Researcher: The binder covers a patch of helices and a short loop on a winged helix-turn-helix domain-containing protein from Aureimonas.

The target is: MAERAQDKLFLDDKEIAARLGVRAAMFPSIAQVLEKDGFPRRDPLFEDKRYWPACRSYLDRRQGVRQDDDGALPLNPDGKENWS

The starting antibody Fv is: VH: QVQLVESGGGVVRPGRSLRLSCAASGFTFSKSVMNWVRQAPGKGLEWVAYIKSDGKEKYYRDSVKGRFTISRDDSKNTLYLQMNSLRTEDTAVYYCARDDDFLLPNGFIIYGIAVWGLGTTVTVSS VL: DIVMTQSPLSLSVTPGEPASISCRSSQSLVNYFGMSAVDWYLQKPGHSPQLLIYLASNRASGVPDRFSGSGSGTEYTLKISRVEAEDVGVYYCMQGTQNRATFGQGTKLEIK

Predicted complex (target, then binder):
Amino acid sequence: MAERAQDKLFLDDKEIAARLGVRAAMFPSIAQVLEKDGFPRRDPLFEDKRYWPACRSYLDRRQGVRQDDDGALPLNPDGKENWS
Amino acid sequence: QVQLVESGGGVVRPGRSLRLSCAASGFTFSKSVMNWVRQAPGKGLEWVAYIKSDGKEKYYRDSVKGRFTISRDDSKNTLYLQMNSLRTEDTAVYYCARDDDFLLPNGFIIYGIAVWGLGTTVTVSS
Amino acid sequence: DIVMTQSPLSLSVTPGEPASISCRSSQSLVNYFGMSAVDWYLQKPGHSPQLLIYLASNRASGVPDRFSGSGSGTEYTLKISRVEAEDVGVYYCMQGTQNRATFGQGTKLEIK
């Protein structure tokens, strides 16, 4: 039985590049930029693949997709509002 | 001076094999992404394959998968295209081409096929 | 495979006048980052192709500023603001998504 692409938990960089719509050759420089901002790194225990659900969560947050169940935005770090 | 020189073209009957070579000079071949692009007589350009600098990641157009193999020998600065089970539809000028990299302001490096050889002619006819 | 359809396939232009070449893709070419992997090439008579535009709108080194590219989604355009005799040849668009490349059919530009 063939594994569906949407069910894979670990993807190599060419698979991720394809999902982002970029050529595989472009992804190394993209990954270096994104990793500095918290994009999940390759995991040596899993053939240097990346955990895709974490990658997807990062990419969704970068595009402003909410992750909270109630849709609320996080508070400021000190919990106060200092506008107006 | 950057140069790409193709060789190994010729006239063959369908079902036969040819190996094309591309001699590279004037740049660090081992760090390059390399392509084969073909052009049938009187027709447009058709991308065939590319190979990354590691020599392991290879990509092909569907019509040549299983018949053509792109490879590289970095010690000889040479790109190859092994063409098996040739068909009349494979008749074309075959170009060796190198990607150039372009650095974007956000730090992304993108590629375009910027350096082209002169081509070598493959004719497949009965 | 993604199909790239160029129009017109042939274009005859008086020197000094503008030219416009369109390329339509069978599906959107905009990636996650909002970039379109569409390149434009010119093949002059008797020569190998040369890169003109990358990522839809960026001119390659040494390409005159009379060449410009634009577009998004499925529609892309190459414009030449004032055609010169040296611009004669066949123009190709190319998409480079999905670890493959697909050229359009080509547009032959001639001088009237």

What holds them together?

Modeller: All structures and outcomes here are computed, so real binding may differ. Numbering is sequential along each chain; HC and LC mark the binder's heavy and light chains, and unmarked residues are the target's. HC D99 forms a salt bridge with R23, while HC F108, LC Y32 and LC F33 cover hydrophobic residues including L20, I30 and L34.

Researcher: How would HC Y50H change the interaction?

Modeller: It would weaken it greatly, by prediction. This CDR-H2 tyrosine grazes R23, A24 and A25, and the mutant cannot be placed reliably on the target. The smaller, more polar histidine may support that stretch poorly.

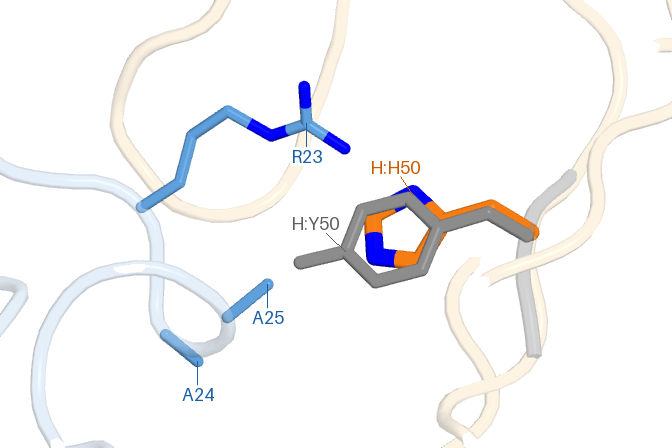
HC Y50H overlaid on the template's pose near R23, A24 and A25, with the old side chain gray, the new orange and target residues blue. Only one of the repeated predictions is pictured each time, with dashes for its possible hydrogen bonds; only those that persist from model to model count as bonds in the text.

Researcher: Would the binder bind better or worse after HC Y111L?

Modeller: Far worse, the model suggests. The CDR-H3 tyrosine rests against A25 and M26, and no dependable complex emerges with leucine. In this template, the ring may help seat the loop.

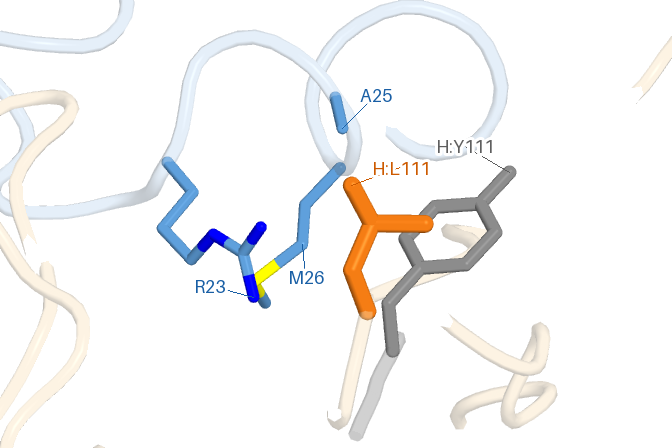
HC Y111L overlaid on the template's pose near R23, A25 and M26.

Researcher: Say whether HC G107N+Y111A raises binding.

Modeller: It doesn't; predicted binding falls steeply. The glycine only brushes S29 and V33, while alanine removes most of the side chain covering A25 and M26. The mutant's placement is uncertain, and neither substitution can be blamed alone.

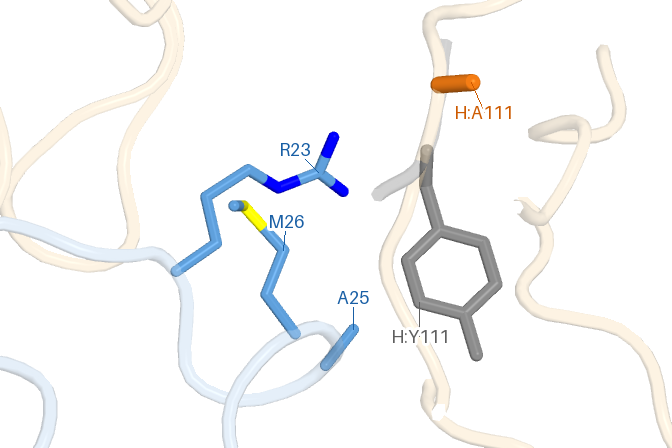
HC Y111A overlaid on the template's pose near R23, A25 and M26.

Researcher: Does HC D99Q compromise binding relative to the template?

Modeller: Yes, severely in the prediction, leaving no trustworthy pose. Neutral glutamine cannot reproduce this CDR-H3 aspartate's salt bridge to R23, so the charge probably matters.

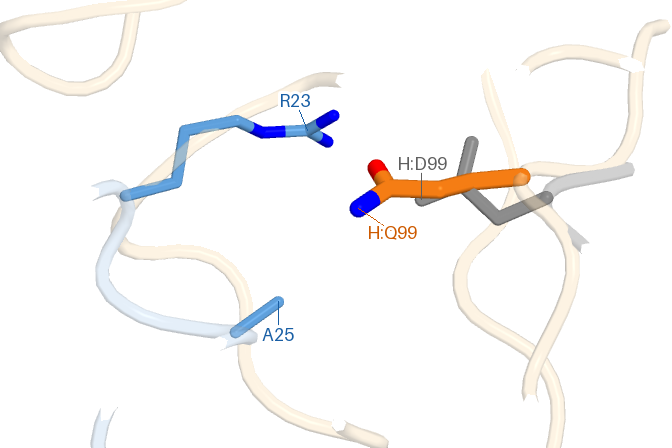
HC D99Q overlaid on the template's pose near R23 and A25.

Researcher: After HC N35G, does the binder bind more or less avidly?

Modeller: Much less avidly, as modelled, with no settled pose. This CDR-H1 asparagine has no consistent target contact, so contacts don't explain the loss. It may brace neighbouring binder loops in a way glycine cannot.

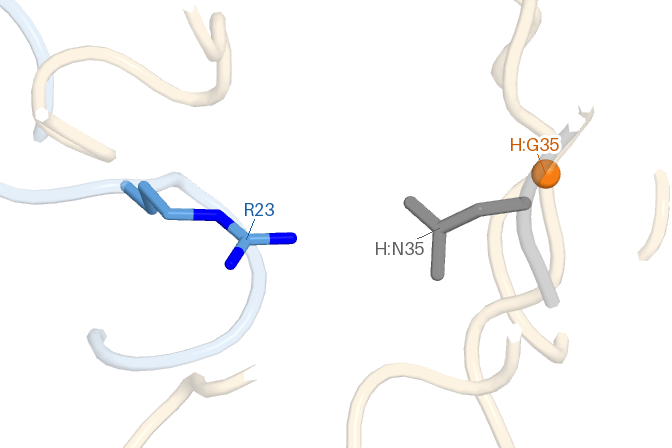
HC N35G overlaid on the template's pose near R23.

Researcher: How would HC Y111H change the interaction?

Modeller: It is expected to weaken it sharply. The fit against A25 and M26 gives way to an uncertain pose. A smaller, polar ring apparently cannot stand in for tyrosine here.

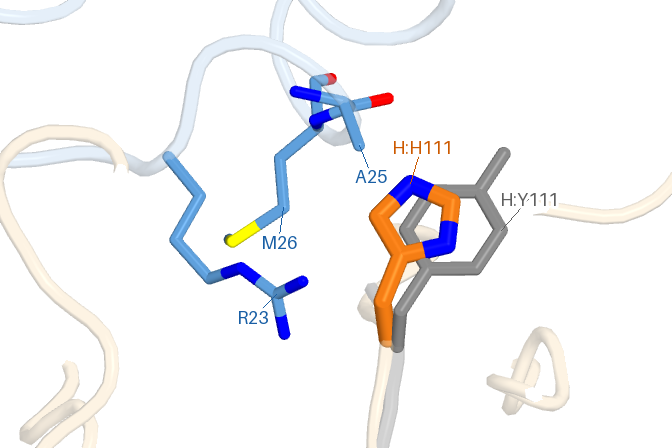
HC Y111H overlaid on the template's pose near R23, A25 and M26.

Researcher: Would binding be better or worse after LC Y32L+N99E?

Modeller: Far worse, by prediction. The CDR-L1 tyrosine lies against L20, L59, R62 and Q63, hydrogen bonding to the backbones of L20 and L59; the CDR-L3 asparagine bonds to the A24 backbone. The new contacts are unresolved, and either substitution could be responsible.

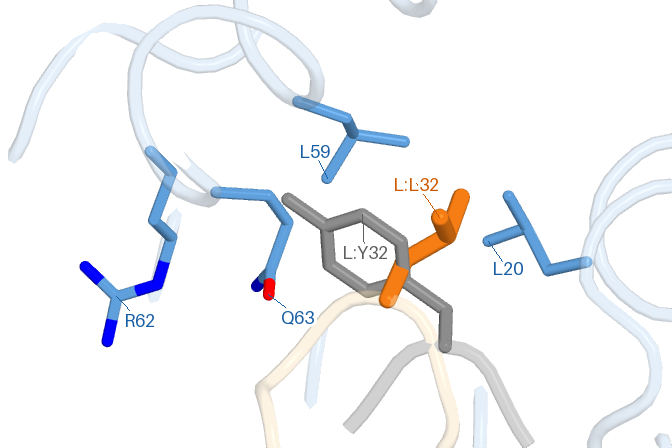
LC Y32L beside L20, L59, R62 and Q63.

Researcher: Say whether LC Q98T raises binding.

Modeller: It does in the model, and this mutant becomes the template. The CDR-L3 glutamine has no stable contact, and threonine only skims R23. However, HC V33 and HC Y50 now settle against A25, suggesting an indirect gain in fit.

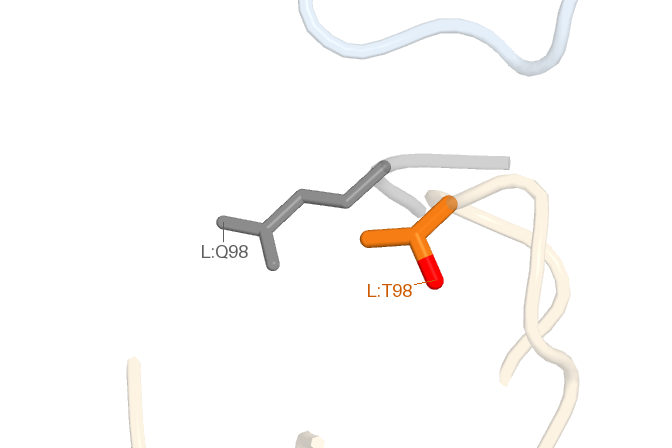
LC Q98T, with no target residue close enough to draw.

Researcher: Does HC D99K compromise binding?

Modeller: Yes, the predicted loss is large, and the pose is unreliable. Lysine puts a positive charge where aspartate pairs with the positive R23. As with glutamine, this points to a need for an acid.

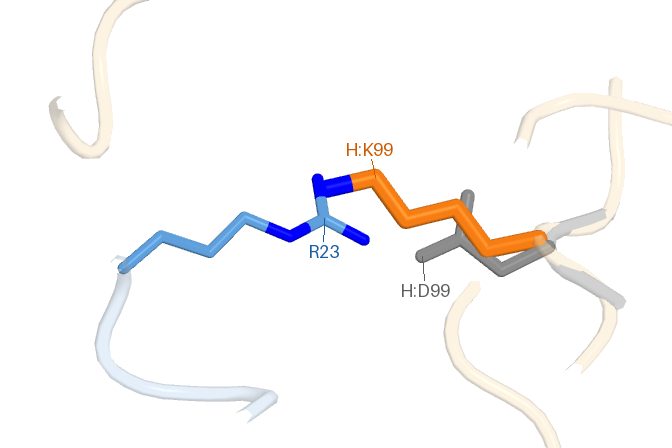
HC D99K overlaid on the template's pose near R23.

Researcher: After HC K52T, is binding more or less avid?

Modeller: Far more avid, as computed, making this the template. The CDR-H2 lysine touches A24 and A25; threonine keeps only A25. Meanwhile HC Y50 gains packing against R23 and hydrogen bonds to the A24 and A25 backbone. A shorter, uncharged side chain plausibly lets this arginine-bearing stretch approach more closely.

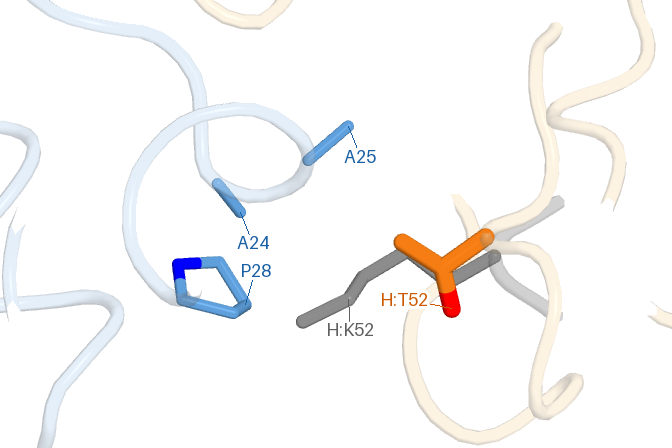
HC K52T beside A24, A25 and P28.

Researcher: How would HC F108V change the interaction?

Modeller: It would weaken it greatly, the model predicts. This CDR-H3 phenylalanine spans target I30 and V33, whereas valine reaches only I30. HC Y50 also loses its bond to A24, and LC F33 loses L20 and V22. The large ring seems to steady the wider interface.

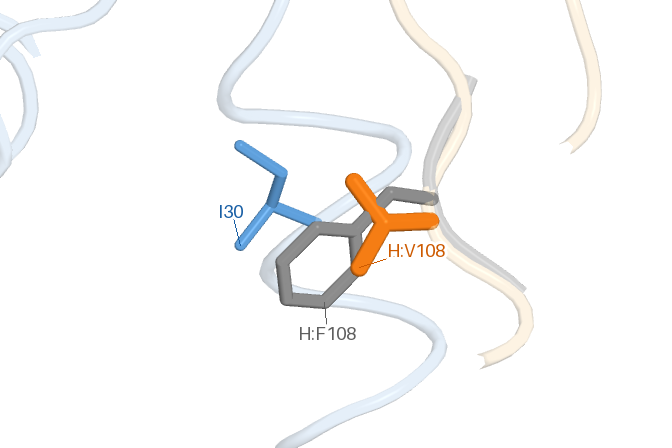
HC F108V beside I30, with the template overlaid on the mutant's pose.

Researcher: Would binding be better or worse after HC I109T+Y111L?

Modeller: Better, by prediction, and both substitutions enter the template. Threonine keeps the backbone hydrogen bond to S29 and trades isoleucine's packing for a side-chain bond. Leucine contacts R23 as well as A25 and M26, while LC N31 exchanges V22 packing for a bond to the G21 backbone. Since HC Y111L alone fares badly in the starting design, its effect apparently depends on its surroundings; neither substitution earns separate credit.

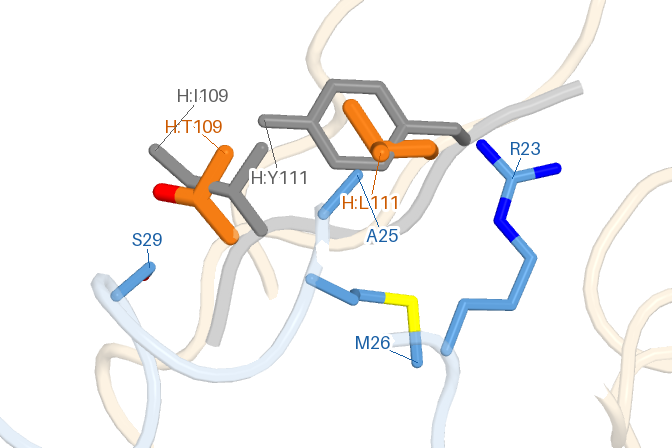
HC I109T+Y111L beside R23, A25, M26 and S29.

Researcher: Say whether HC V33Y raises binding.

Modeller: It doesn't; it lowers modelled binding. Either residue at this CDR-H1 position touches A25, but with tyrosine, HC Y50 loses its A25 hydrogen bond, HC T52 leaves A25 and HC Y59 leaves A24. Although LC N31 regains V22, the added bulk probably crowds CDR-H2 away.

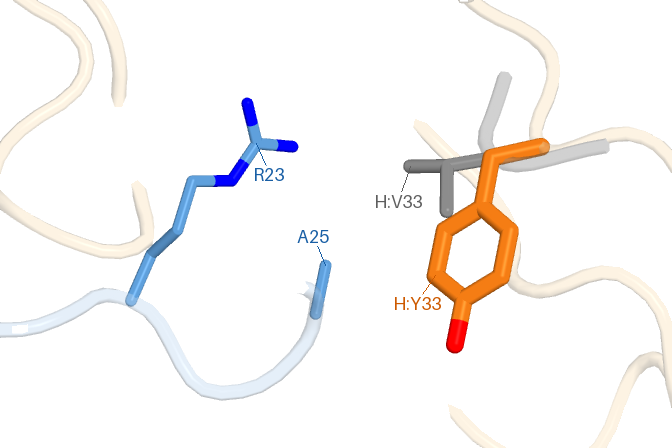
HC V33Y beside R23 and A25.

Researcher: Does HC T109A compromise binding?

Modeller: No, it is predicted to roughly match the template, which keeps threonine. Alanine retains the backbone bond to S29 without the side-chain one, and LC Y32 gains a backbone bond to Q63. The hydroxyl therefore looks dispensable.

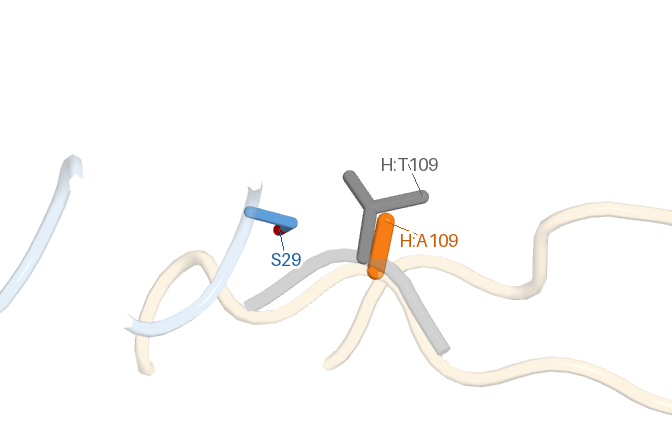
HC T109A beside S29.

Researcher: After LC G96L, is binding more or less avid?

Modeller: Less avid, the prediction suggests. Leucine presses against R23, which the CDR-L3 glycine hardly reaches, but HC L111 loses that contact. The HC T109 side-chain bond to S29 disappears, and LC N31 swaps its G21 bond for V22 packing. Leucine may be competing for occupied space.

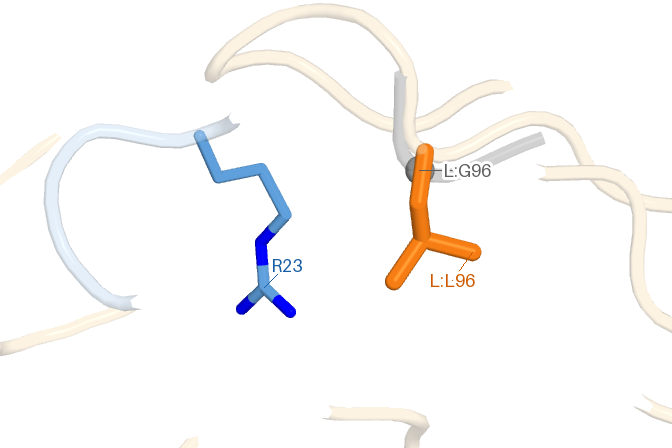
LC G96L beside R23.

Researcher: Which design comes out best overall?

Modeller: The one carrying LC Q98T and HC K52T+I109T+Y111L, with a confidently modelled interface and far better predicted binding than the start.

Its sequence is: VH: QVQLVESGGGVVRPGRSLRLSCAASGFTFSKSVMNWVRQAPGKGLEWVAYITSDGKEKYYRDSVKGRFTISRDDSKNTLYLQMNSLRTEDTAVYYCARDDDFLLPNGFTILGIAVWGLGTTVTVSS VL: DIVMTQSPLSLSVTPGEPASISCRSSQSLVNYFGMSAVDWYLQKPGHSPQLLIYLASNRASGVPDRFSGSGSGTEYTLKISRVEAEDVGVYYCMQGTTNRATFGQGTKLEIK

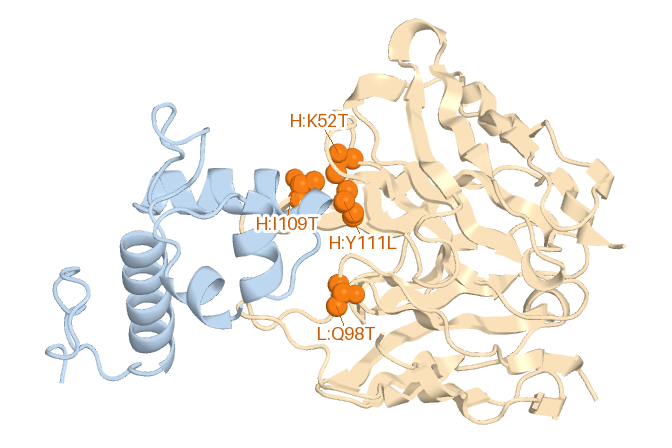
The final complex, with the target pale blue, the binder pale orange and the substituted side chains as orange spheres.

Researcher: What does this target want from a binder?

Modeller: The predictions favor an acid at HC 99 facing R23 and a large hydrophobic ring at HC 108 over target I30, V33 and L34, with LC Y32 and LC F33 covering the adjoining surface. They favor tyrosine at HC 50, bonding to the A24 and A25 backbone, and compact threonines at HC 52 and LC 98. HC 109 holds S29 through its backbone and accepts threonine or alanine. HC 111 should cover A25 and M26, though leucine is favored there only alongside the other retained substitutions. The predictions argue against neutralising or reversing the acid, shrinking HC F108, replacing HC N35 with glycine, or adding bulk at HC 33 or LC 96.